Designing a minibinder against a bacterial heptose bisphosphate phosphatase

Our target is bacterial D,D-heptose 1,7-bisphosphate phosphatase: MVLGDGVGRRAVFVDRDGTINVEKDYLYRIEDFEFIPGAPEAIRLLNEAGFLVVVVTNQSGVARGYYTEEDVESLHRHIDAELAKTGARVDAWRYCPHHPAGRGSYSLPCRCRKPLPGMLLDAARRHTIDLAASVMIGDKLADVEAGIAAGCRTILVRSGYGAAEEARVSPGTTVCDDLLAAVLSLVGQRDEV

We start from this 63-residue minibinder: MSLDELFDKLIAEIWKKYREEHERLKAEYGGELSPFQIDNIIDEKWHDEVMKAIAKVKKAAKQ

The binder lays two helices across a site rich in loops. The first covers the target's stretch from His98 to Leu116. The second runs from the target's Asp25, Tyr26 and Arg64, past Arg113 and Pro115, to Leu141, Glu145 and Arg168.

Every structure and binding effect here is a computed prediction, and nothing has been measured. Each step changes the best binder so far, the incumbent, and its changes carry forward only if it ranks higher.

We begin with Phe36Tyr, in the second helix, and it ranks level with the start. Either ring rests against the target's Asp25 and Tyr26. Tyrosine adds hydrogen bonds to the target's Asp25 and Tyr161, but these may merely replace bonds to water. Phenylalanine stays.

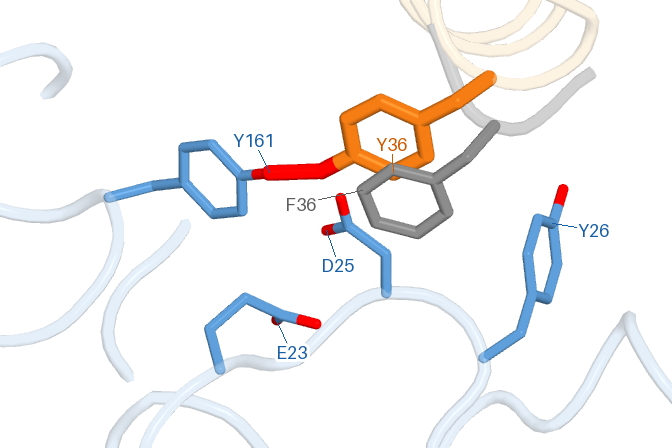
Phe36Tyr, with the old side chain gray, the new one orange, and the target's Glu23, Asp25, Tyr26 and Tyr161 blue. Only one of the repeated predictions is pictured each time, with dashes for its possible hydrogen bonds; the text counts only contacts that most of the models share.

Trp15Met and His22Leu, both in the first helix, together rank lower. The tryptophan nestles among target residues including His98, Pro100 and Pro109, and hydrogen bonds to the backbone of Ser107, while the histidine touches the target's Ala101. The variant cannot be placed reliably, so its contacts are unknown. Losing the broad ring is a plausible cause, though we cannot separate the changes.

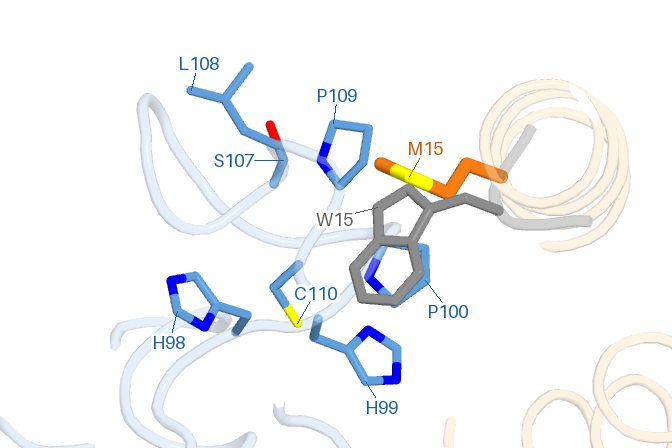
Trp15Met beside the target's His98 to Pro100 and Ser107 to Cys110.

Next comes Trp46Phe, in the second helix, which ranks higher and becomes the incumbent. Neither ring holds a lasting contact with the target, so the contacts leave this gain unexplained. Perhaps the smaller ring fits better within the binder.

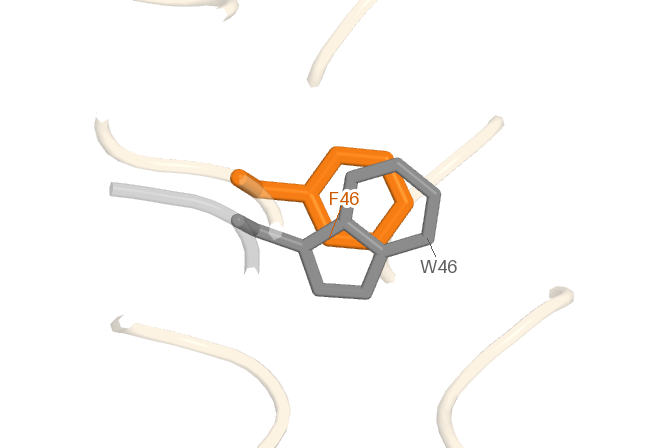
Trp46Phe, with no target residue near enough to be drawn.

With Asp4Leu and Glu44Gly, one in each helix, the ranking holds steady. Position 4 trades a salt bridge and a backbone hydrogen bond with the target's Arg111 for packing against it. Position 44 gives up its packing and salt bridge with the target's Arg168. Neither charge pair looks essential.

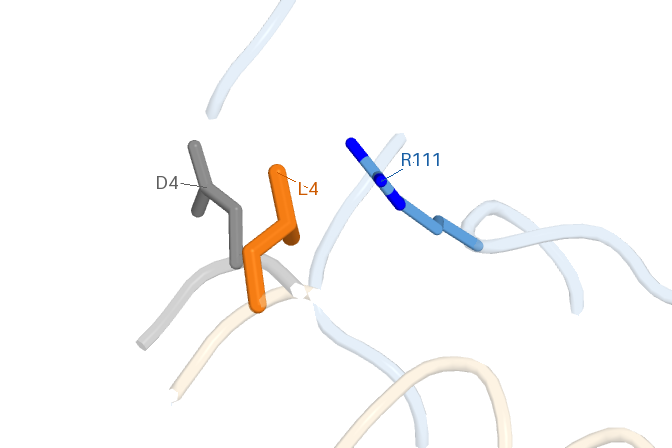
Asp4Leu next to the target's Arg111.

Pairing Asp43Gln with Glu44Gly also ranks about the same. The aspartate's salt bridge to the target's Arg113 dwindles to a glancing touch, and the link to the target's Arg168 goes again. The binder's Asp39 also loses its hydrogen bond to the target's Tyr26. Such polar links may earn little once the cost of shedding water is paid.

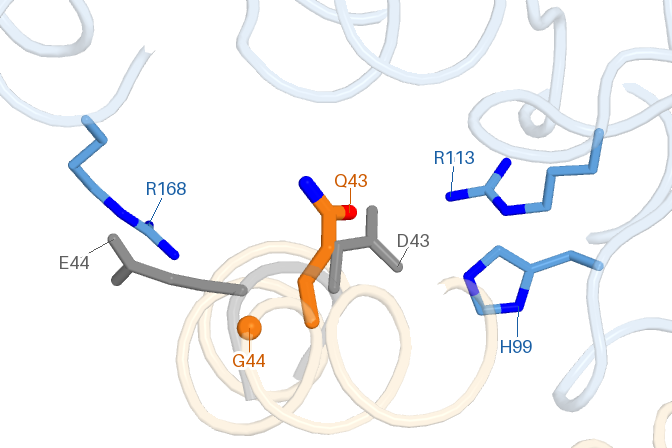
Asp43Gln and Glu44Gly with the target's His99, Arg113 and Arg168.

Still in the second helix, Asn40Gln with His47Thr ranks higher, and we keep both. Asparagine only grazes the target's Lys140 and Tyr161, whereas the longer glutamine hydrogen bonds to Lys140. Threonine keeps histidine's contacts with the target's Pro115 and Leu141 and meets Ala142 in place of Glu145, so a compact side chain may suit this nonpolar patch.

Elsewhere, the binder's Asp43 gains a hydrogen bond to the target's His99, its Phe46 settles against Pro100, and its Asp48 forms a salt bridge with Arg168. The binder's Tyr18 and Phe36 ease away from the target's Pro100 and Tyr161, respectively. With so much shifting, neither change alone can take the credit.

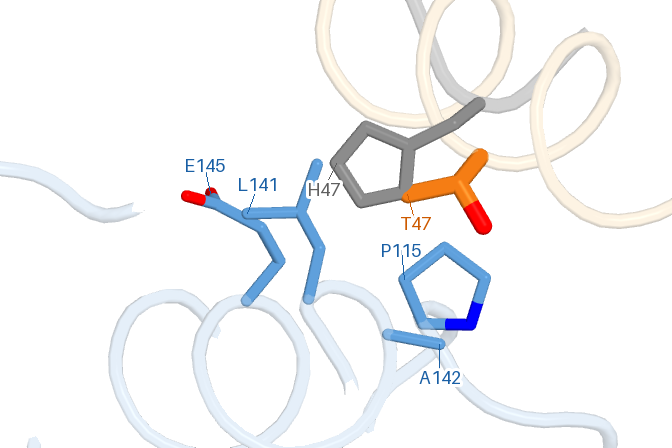
His47Thr among the target's Pro115, Leu141, Ala142 and Glu145.

Back in the first helix, Ile11Leu with Tyr18Asn ranks far higher, giving us a new incumbent. Leucine retains isoleucine's contact with the target's Leu116 and also reaches Arg111. Asparagine sits against the target's Pro100, which the tyrosine by now only brushes. Different branching and less bulk may let the helix seat more closely, but the gain belongs to the pair.

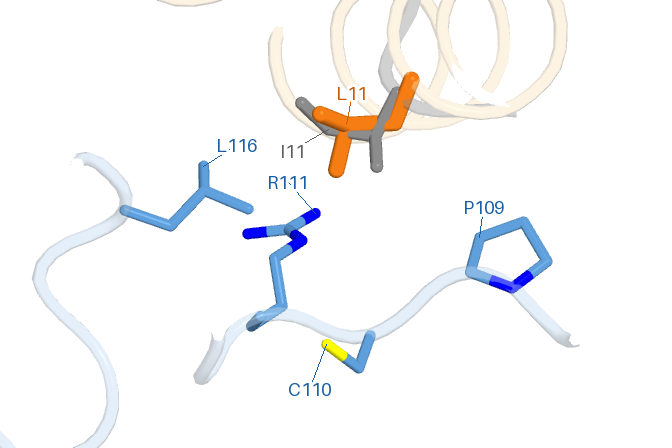
Ile11Leu near the target's Pro109, Cys110, Arg111 and Leu116.

Asp8Glu, a turn earlier in that helix, leaves the ranking where it is. Both acids form a salt bridge with the target's Arg111, whose flexible side chain can presumably accommodate either length.

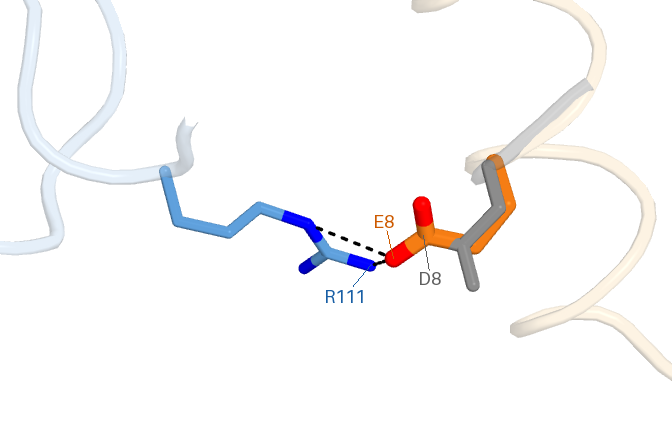
Asp8Glu facing the target's Arg111.

Phe36Lys ranks alongside the incumbent. The ring lies across the target's Glu23, Asp25 and Tyr26, while lysine touches just Asp25 and forms a salt bridge with it. Among other shifts, the binder's Gln40 moves its hydrogen bond from the target's Lys140 to Tyr161. A complementary charge seems to make up for the lost packing.

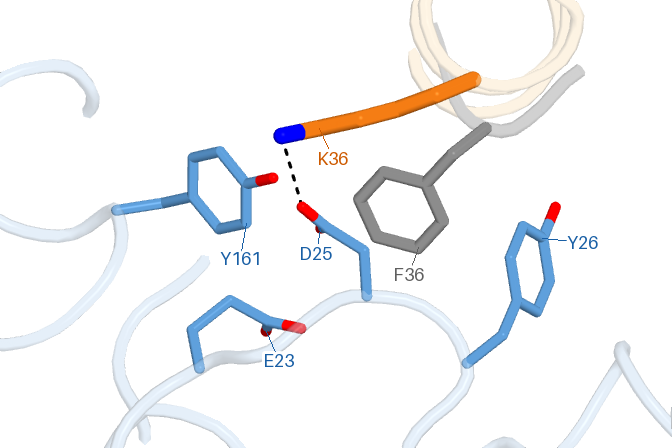
Phe36Lys with the target's Glu23, Asp25, Tyr26 and Tyr161.

Further along the second helix, Glu44Asp and Ile54Met make no real difference to the ranking. Position 44 exchanges a faint touch on the target's Arg168 for a place near the like-charged Glu165. Methionine leans on the target's Ala149, which isoleucine scarcely reaches. Repulsion and packing could be cancelling, or both could be unimportant.

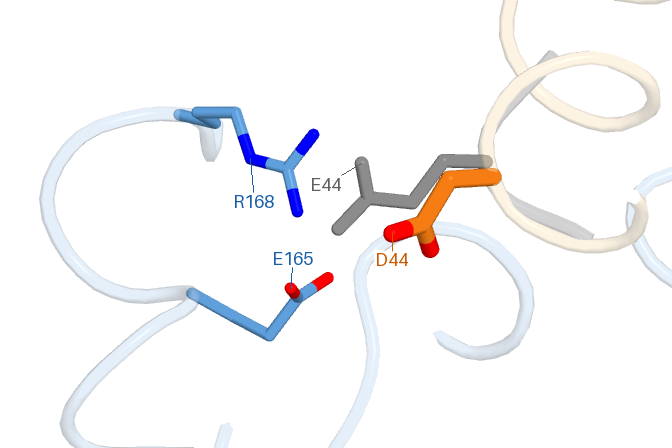
Glu44Asp near the target's Glu165 and Arg168.

Now take Phe7Leu with Trp15Tyr, in the first helix, which ranks on a par with the incumbent. Leucine keeps contact with the target's Arg111 but lets go of Leu116. Tyrosine still covers the target's Pro100 and Ser107 to Pro109, while losing His98, His99, Cys110 and Arg113. A smaller aromatic ring apparently suffices, perhaps because flat rings stack well on prolines.

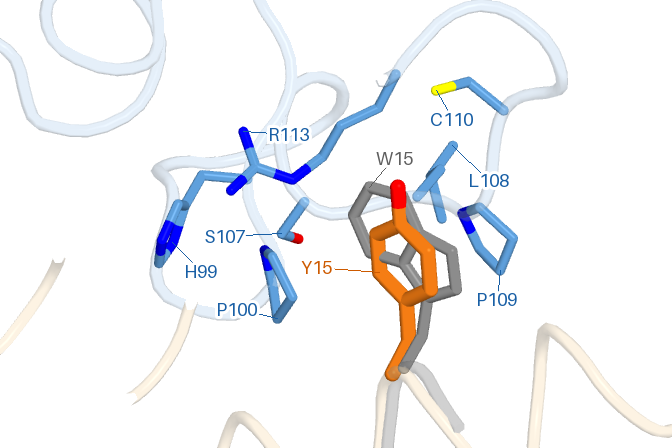
Trp15Tyr amid target residues including His99, Pro100, Leu108 and Pro109.

Gln40Asn with Met51Lys, in the second helix, ranks about even too. Asparagine preserves the hydrogen bond to the target's Lys140 and also bonds to Tyr161, so glutamine's length seems unnecessary in this setting. Methionine lies against the target's Leu141 and Glu145, whereas lysine leaves Leu141 and adds a salt bridge to Glu145.

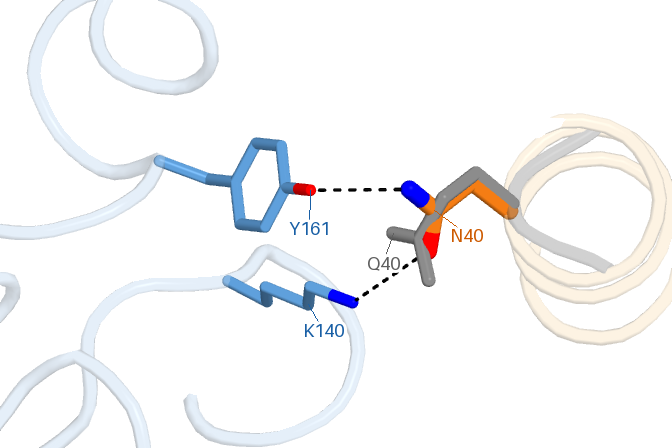
Gln40Asn beside the target's Lys140 and Tyr161.

Phe7Trp and Arg19Ile, in the first helix, rank far lower. Tryptophan stays on the target's Leu116 but loses Arg111. Isoleucine still touches the target's Pro100, but cannot reproduce arginine's hydrogen bonds to the backbone of Pro100 and Gly102. Those bonds may anchor the loop, or the larger ring may fit poorly at position 7; this step cannot tell us which.

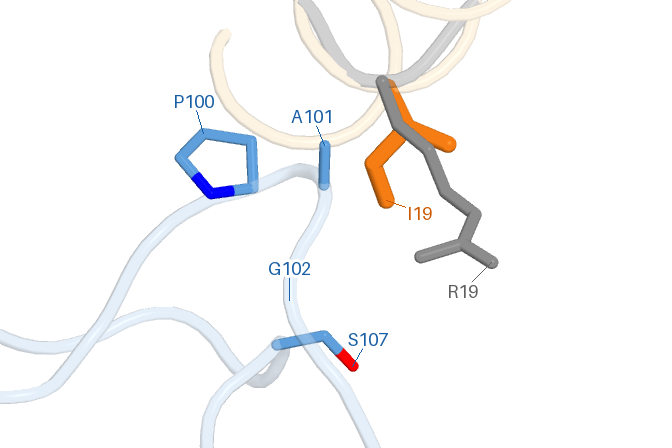
Arg19Ile by the target's Pro100, Ala101, Gly102 and Ser107.

Trp15Phe together with Met51Lys roughly ties with the incumbent. Phenylalanine shrinks tryptophan's footprint to the target's Pro100, Leu108 and Pro109, and lysine again pairs with the target's Glu145. The binder's Phe46 also picks up the target's Leu116. Once more, a ring against the prolines appears to be enough.

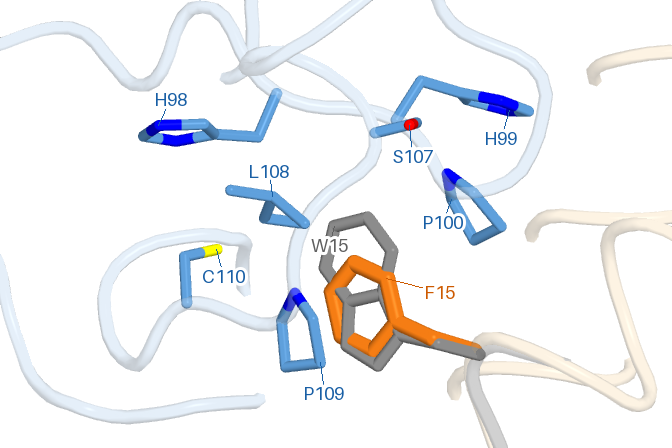
Trp15Phe alongside the target's His98 to Pro100 and Ser107 to Cys110.

On its own, Met51Lys ranks no higher or lower. The salt bridge to the target's Glu145 seems a fair exchange for methionine's contact with Leu141. That makes it less likely that lysine hides a penalty in either earlier pairing.

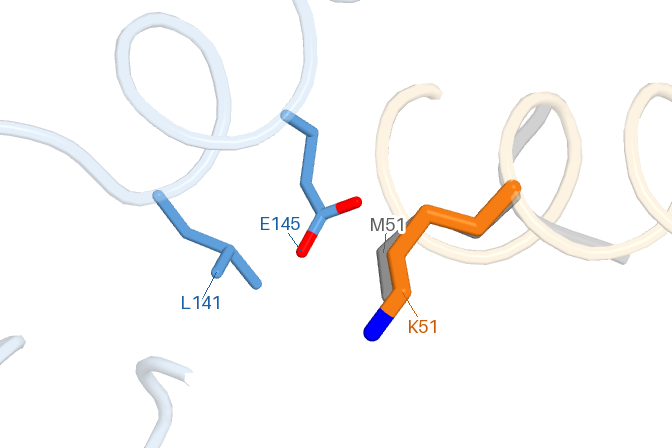
Met51Lys next to the target's Leu141 and Glu145.

With Asp4Glu and Phe36Asp, the design ranks lower. Either acid at position 4 only skims the target's Arg111. At position 36, the ring's packing on the target's Glu23, Asp25 and Tyr26 gives way to a negative charge beside Asp25, and the binder's Gln40 loses its bond to the target's Lys140. Since tyrosine and lysine are both tolerated here, repulsion is the likely explanation, although this change is not tested alone.

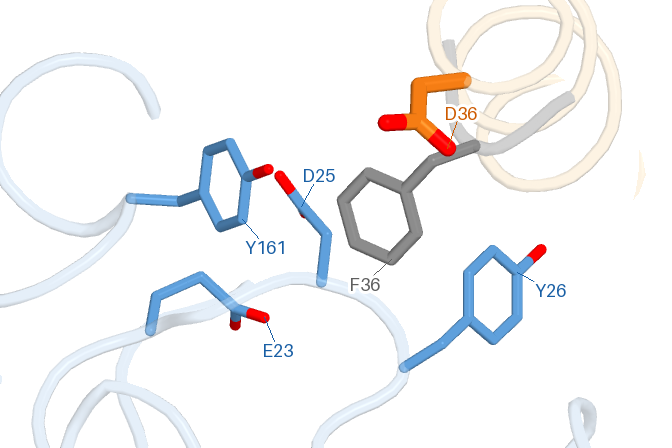
Phe36Asp facing the target's Glu23, Asp25, Tyr26 and Tyr161.

Leu11Met with Asp39Glu, one in each helix, leaves the ranking essentially unchanged. Methionine holds the target's Leu116 but loses Arg111. Glutamate keeps aspartate's hydrogen bond to the target's Tyr26 and salt bridge to Arg64, adding a bond to Ser60 and packing against Tyr26 and His99. The binder's Phe36 and Gln40 gain contact with the target's Tyr161, while the binder's His22 loses its hydrogen bond to Arg64. Gains and losses may balance.

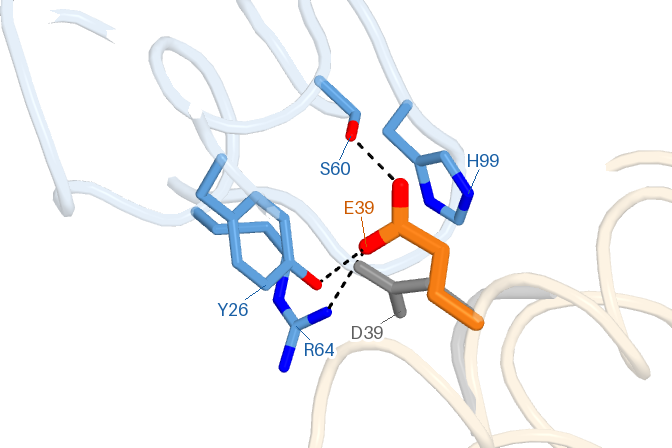
Asp39Glu among the target's Tyr26, Ser60, Arg64 and His99.

The best design overall carries Ile11Leu, Tyr18Asn, Asn40Gln, Trp46Phe and His47Thr. It ranks far higher than the start, and its interface is predicted with confidence. Here is its sequence: MSLDELFDKLLAEIWKKNREEHERLKAEYGGELSPFQIDQIIDEKFTDEVMKAIAKVKKAAKQ

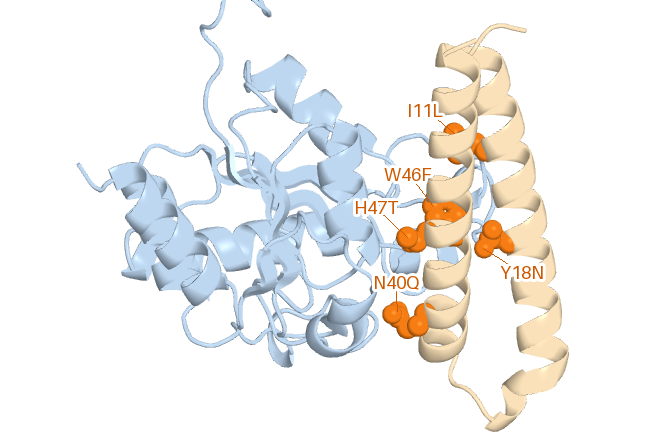
The whole final complex, with the target pale blue, the binder pale orange and the side chains that differ from the start as orange spheres.

So what does this target want? Along the binder's first helix, the predictions favor a close fit to the long loop, above all through Leu11 and Asn18 together, which meet the target's Arg111, Leu116 and Pro100. They favor keeping an aromatic ring at position 15 against the target's prolines, and probably arginine at 19 for its backbone hydrogen bonds. Phenylalanine or leucine serves at 7, and either acid at 8.

Along the second helix, they favor phenylalanine over tryptophan at 46, and compact threonine at 47 together with an amide at 40 that reaches the target's Lys140. Position 36 accepts an aromatic ring or lysine, 39 either acid, and 51 methionine or lysine, while the salt bridges from 4, 43 and 44 appear dispensable.

The cautions all come from paired changes, so they are tentative: avoid an acid at 36 beside the target's Asp25, methionine at 15 with leucine at 22, and especially tryptophan at 7 with isoleucine at 19. In these predictions, simply adding polar contacts brings little, and every step that ranks higher includes replacing a ring with a smaller side chain, at 18, 46 or 47.